User: The target is small ribosomal subunit protein bS6 from unclassified Caldilineaceae.

Target sequence: MGRVQTRGRSGGLMSADTRTYELVYVLPPELRDLELENAHQEVLQVIDRNDGKIVFENSWGIRKLAYPIDKKTEGHYTMLHIDLDPSKVVDVERLLNLSENVMRYLIIRDPVA

Starting minibinder: MKSKKELAEEFVEEIERLKREGNEEGMRETTKNFLKEVRPGLSDKEIDEIVKEFIDELRKYYGDPEEFRNAILYFLIQYGVFK

All structures and binding effects here are computed, and none has been measured.

The first round substitutes K5V and I77W in the binder. K5 skims target I108 and nearby residues, while I77 nestles among target V24, V26, Y77 and R104 to L106. Should I expect binding to hold or change?

Model: Expect a large predicted change for the worse. V5 stays peripheral, but W77 swings toward target R63 to L65, and binder Q78 loses its hydrogen bonds to target K64 and A66. Tryptophan probably outgrows the isoleucine's pocket. The start remains the running best.

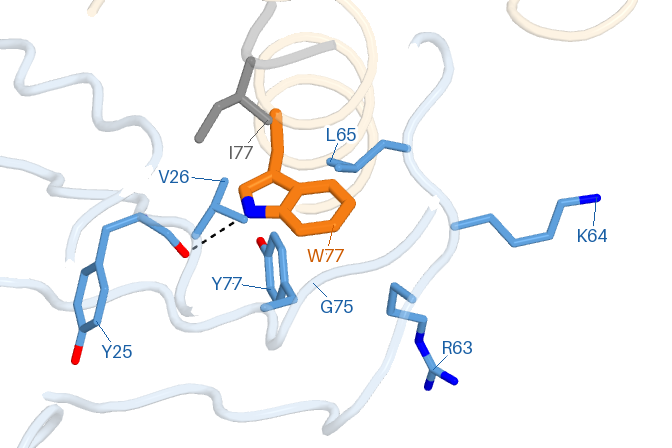
I77W near target V26, R63 and L65, with the old side chain gray, the new orange and target residues blue. The close-ups each come from a single predicted structure, whose polar contacts are dashed; a bond that most other predictions lack is treated as absent in the text.

User: Suppose E9M, I77Q, F82V and K83M are introduced. E9 and K83 hydrogen-bond to the target backbone, I77 fills its pocket, and F82 leans on target L106. What happens?

Model: Binding would probably weaken sharply. Both methionines lose those bonds, V82 leaves L106, and Q77 puts an amide among greasy side chains. Burying that polar group may be costly, though the substitutions are not separated.

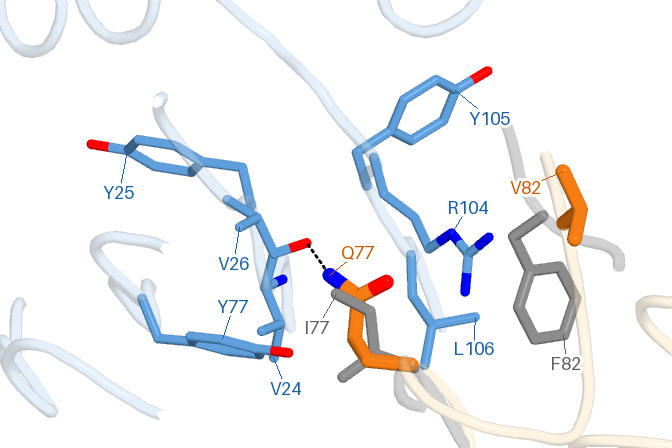
I77Q and F82V with target V24, R104 and L106.

User: Briefly: K5L with Q78N, and binding? K5 is peripheral, while Q78 hydrogen-bonds to target K64, A66, Y77 and R104.

Model: Essentially no predicted effect, so neither is kept. L5 meets target I108, and the shorter N78 retains the bonds to A66 and Y77, which may be the ones that matter.

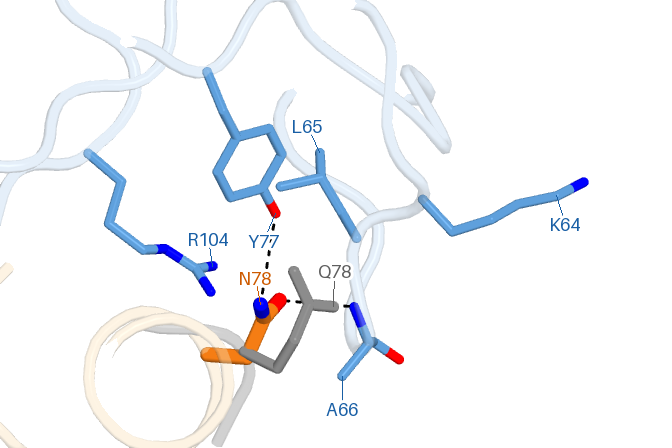
Q78N beside target K64, A66 and Y77.

User: Characterise the outcome of L76I, I77W, F82W and K83R. L76, I77 and F82 all contact target L106, and K83 bonds to the backbone of target L96, S99 and V102.

Model: Severely impaired binding is predicted, and the complex cannot be placed reliably. Crowding from the tryptophans is plausible, but there are no trustworthy contacts to check.

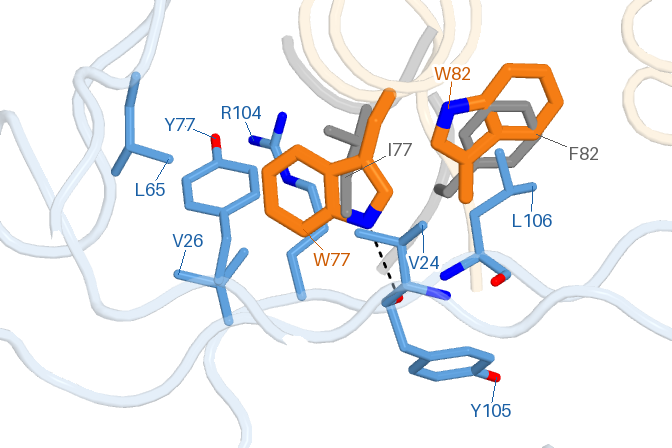
I77W and F82W with target V24, R104 and L106.

User: Estimate whether Q78N with K83N improves, impairs or maintains binding. Q78 bonds to target K64 and A66, among others, and K83 lies against target N97 and Y105.

Model: It likely improves it, and this becomes the running best. N78 holds A66 and target Y77, while N83 only brushes the surface. Binder V81 now meets target L106, F82 shifts to target R104, and K5 forms a salt bridge with target E93. Since Q78N was neutral alongside K5L, K83N may help by letting the tail resettle.

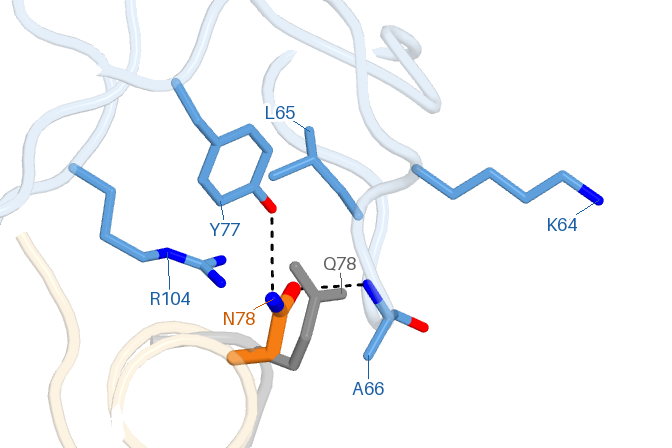
Q78N with target L65, A66 and Y77.

User: Should I expect K5W, R69Q, I77D and F82Q to leave binding intact? K5 and R69 pair with target E93 and E22, I77 occupies its pocket, and F82 rests on target R104.

Model: No, predicted binding falls steeply, with no dependable docking. Removing salt bridges could contribute, as could forcing aspartate's charge into a largely hydrophobic pocket.

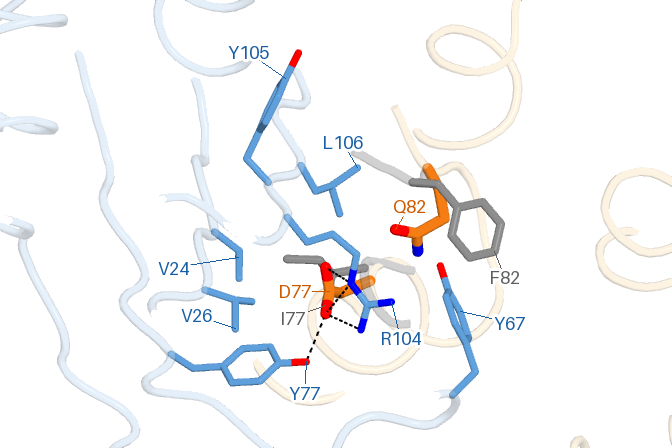
I77D and F82Q near target V24, R104 and L106.

User: Suppose we make E13K, N70I, Y74E and N83R. E13 and N83 are marginal, and N70 touches target W60. Y74 lies against target W60, R63 and Y77 and bonds to target K64's backbone.

Model: Binding would probably be much weaker. K13 reaches target P111, I70 keeps W60, and R83 finds no lasting partner. E74 gains a salt bridge to R63 but loses the tyrosine's other contacts. An exposed charge pair probably cannot replace a well-seated aromatic ring.

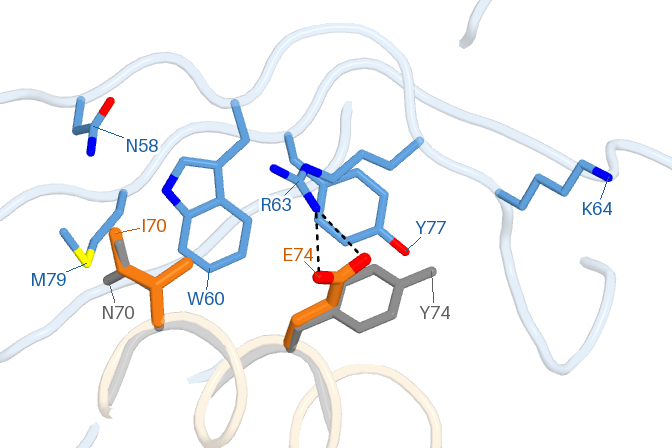
Y74E and N70I with target W60, R63 and Y77.

User: Briefly: E9T, E13R, D64N and G80L? E9 contacts target I108 and R109, E13 grazes target P111, and D64 and G80 have no regular partner.

Model: No appreciable predicted effect, so the running best stands. T9 loses the hydrogen bond to R109, L80 just reaches target L106, and R13 and N64 stay free. These positions seem to bear little load here.

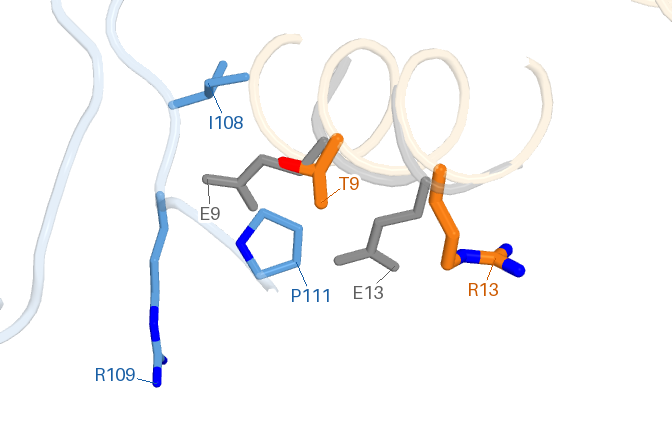
E9T and E13R near target I108, R109 and P111.

User: Characterise K5L with V12S. K5 pairs with target E93, and V12 lightly contacts target I108.

Model: Binding is predicted to be about unchanged, and neither carries forward. L5 trades the salt bridge for contact with I108, while S12 disengages. The gains and losses may cancel.

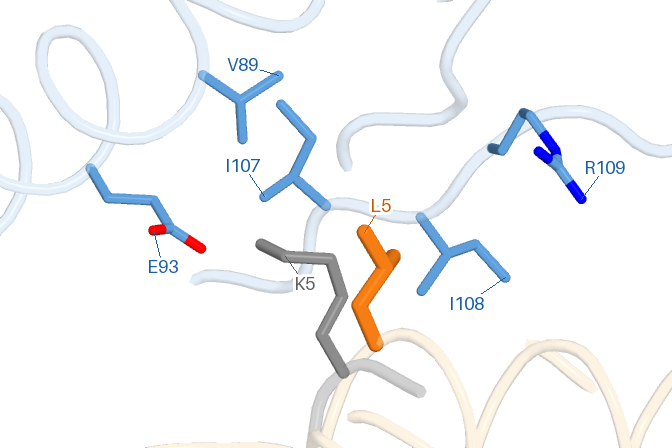
K5L among target E93, I107 and I108.

User: Estimate the effect of L73F and L76N. L73 sits against target E22, V24 and I108, and L76 against target L106.

Model: They likely impair binding greatly. F73 adds target M79 and L106, and N76 still touches L106, so lost contacts do not explain it. The ring may fit poorly, or asparagine, a weak helix former, may be unsuited to this greasy patch.

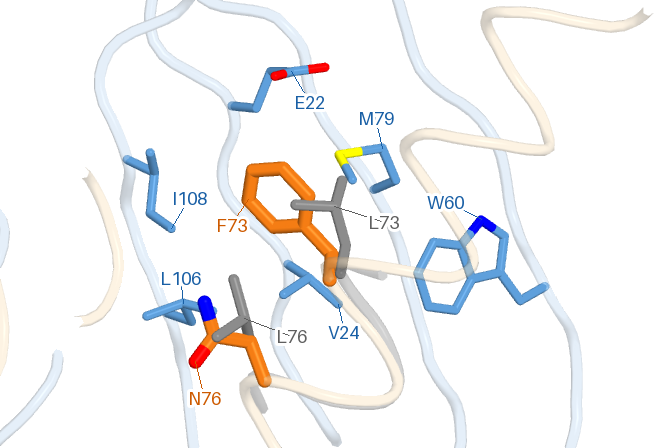
L73F and L76N against target V24, M79, L106 and I108.

User: Should I expect F82K and N83Y to change binding? F82 rests on target R104, and N83 skims the same area.

Model: They should leave it about intact, and are not adopted. K82 lets go while Y83 takes over R104, so one ring may stand in for the other.

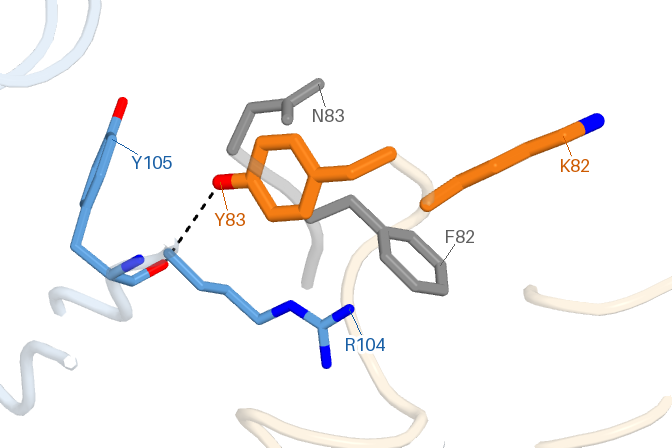
N83Y and F82K near target R104 and Y105, with the old binder laid onto the new pose.

User: Suppose K5L, A8G, E9T and F82P go in together. K5 pairs with target E93, A8 grazes target I108, E9 contacts I108 and target R109, and F82 touches target R104.

Model: Binding would likely improve, and this is the new running best. L5 settles among target Y21, I107 and R109, T9 lies against R109 and bonds to its backbone, and binder V12 closes onto I108. G8 and P82 make only faint contact. K5L and E9T each appeared in neutral rounds, so the combination may matter, perhaps with smaller side chains letting the first helix sit closer.

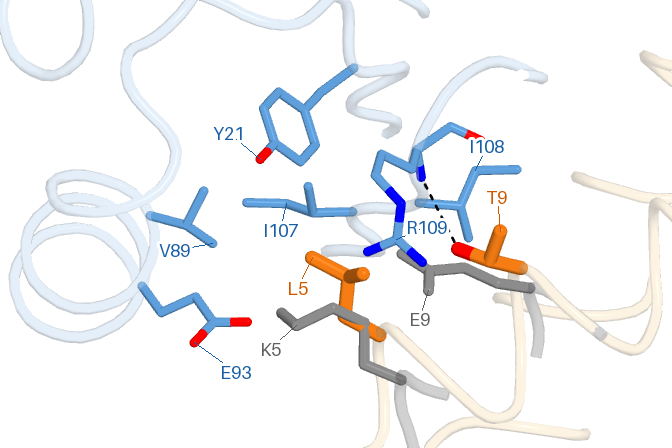
K5L and E9T with target Y21, I107 and R109.

User: Briefly: K4E, N70S, L76I and I77M? K4 brushes target Y105, N70 meets target W60, L76 meets target L106, and I77 fills its pocket.

Model: They impair predicted binding. E4 drifts clear, but the rest keep their partners and M77 adds target Y25. The contacts offer no clear cause, although flexible methionine may fit less snugly than isoleucine.

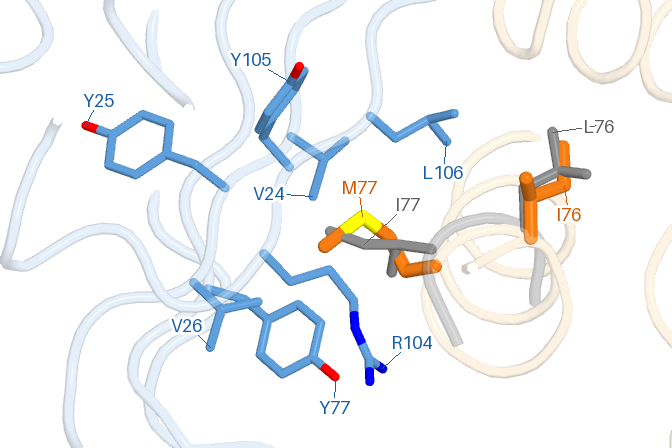
I77M and L76I with target V24, Y25 and L106.

User: Characterise G8I with Y79N. G8 is just within reach of target I108, and Y79 covers target A66 and Y67.

Model: Strongly impaired binding is predicted. I8 gains target L106 and I108, but binder L5 leaves target Y21, and N79 loses Y67 and only skims A66. Losing the aromatic cover probably hurts, and I8 may also nudge the first helix aside.

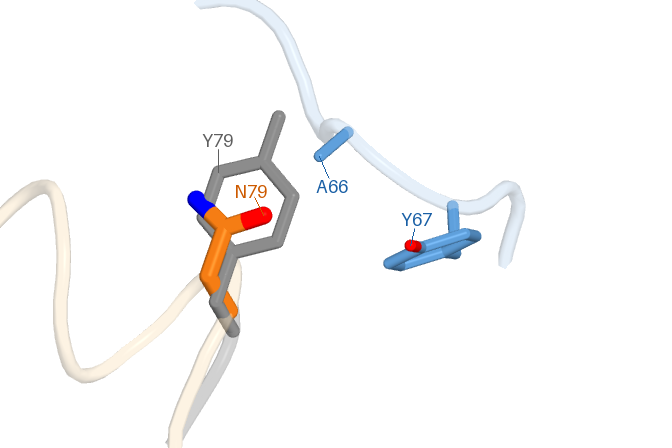
Y79N beside target A66 and Y67.

User: Estimate what L5K and N83K do. L5 lies among target Y21, I107 and R109, and N83 now hydrogen-bonds to target R104.

Model: They likely impair binding. K5 regains the salt bridge to target E93 but leaves Y21 and R109, and K83 loses the hydrogen bond. Leucine's fit may now be worth more than the charge pair, or lysine may be unwelcome beside positive R104.

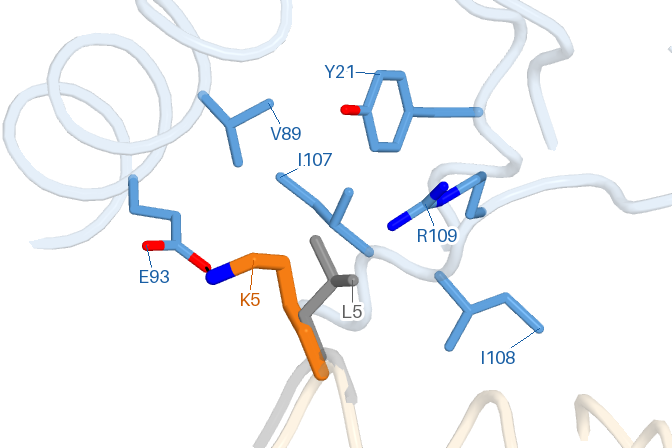
L5K among target Y21, E93 and I107.

User: Should I expect L5P, N70L, I77L and V81A to preserve binding? L5 touches target Y21, I107 and R109, N70 touches target W60, and I77 and V81 bond through their backbones to target R104.

Model: No, expect a large predicted loss. L70 keeps W60 and L77 stays in the pocket, but both bonds to R104 disappear and P5 leaves Y21 and R109. Proline may distort the first helix, and leucine's different branching may shift the last.

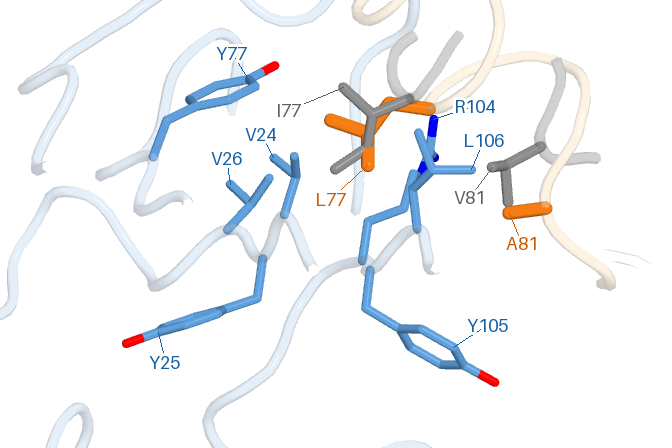
I77L and V81A with target V24, R104 and Y105.

User: Suppose L5F and P82W are introduced. L5 sits by target Y21, I107 and R109, and P82 grazes target R104. What follows?

Model: Binding would probably weaken a great deal. F5 keeps those partners and adds target I108, while W82 has no stable contact. The contacts leave the drop unexplained, though extra bulk is a possibility.

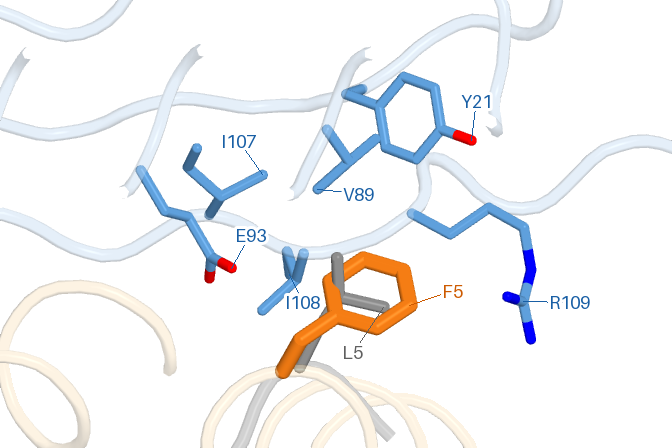
L5F with target Y21, I107, I108 and R109.

User: Briefly: I50V, N70G, V81A and P82M? I50 skims target Y67, N70 touches target W60, V81 bonds to target R104, and P82 brushes it.

Model: No real predicted effect, so none is kept. V50, G70 and A81 loosen their contacts, while M82 lies along target Y105 to I107 and forms a backbone hydrogen bond with Y105. That gain may offset the losses.

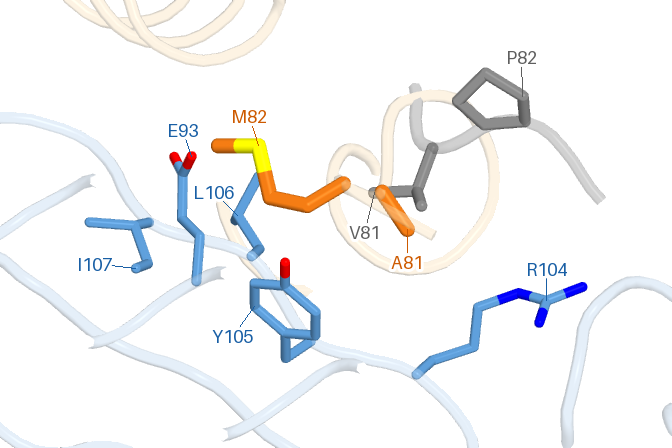
P82M and V81A along target R104 to I107, with the old binder laid onto the new pose.

User: Characterise Y61H with P82K. Y61 has no persistent target partner, and P82 lightly touches target R104.

Model: Predicted binding is about unchanged, and the running best stays. Neither new residue engages the target, so there is probably little to gain or lose.

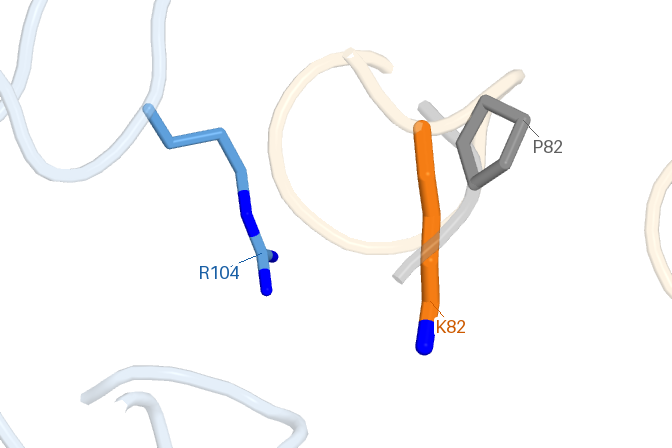
P82K near target R104.

User: Which design is best overall, and what does this target want?

Model: The best carries K5L, A8G, E9T, Q78N, F82P and K83N. It has a confidently modelled interface and is predicted to bind far better than the start.

Final sequence: MKSKLELGTEFVEEIERLKREGNEEGMRETTKNFLKEVRPGLSDKEIDEIVKEFIDELRKYYGDPEEFRNAILYFLINYGVPN

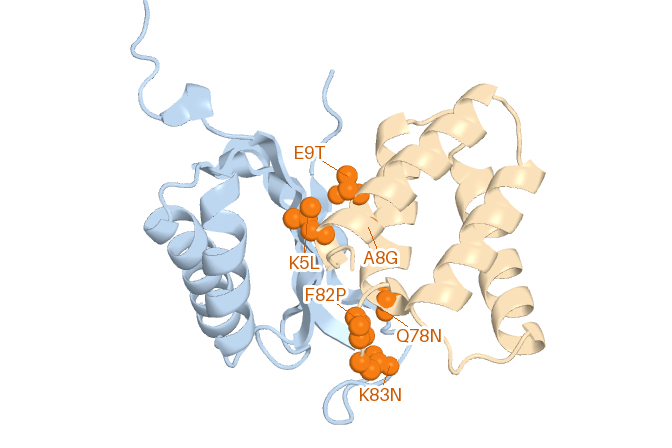
The final complex, with the target pale blue, the binder pale orange and side chains that differ from the start as orange spheres.

Because substitutions came in groups, preferences at single positions are inferences. The predictions favor a core on the binder's fourth helix, with aliphatic L73, L76 and I77 over target V24, L106 and I108. Every design replacing I77 fared worse. Around this core they favor aromatic Y74 against target W60 and R63, aromatic Y79 against target A66 and Y67, an amide at 78 bonding to target A66 and Y77, and positive R69 near target E22 and D110.

On the first helix, they favor leucine at 5 against target Y21 and I107, together with small residues at 8 and 9. In the tail, asparagine at 83 suits target R104, while position 82 accepts several side chains.

They disfavor bulky rings at 5, 73 and 77, polar or charged groups in the hydrophobic core, and giving up either interface tyrosine, even for a salt bridge.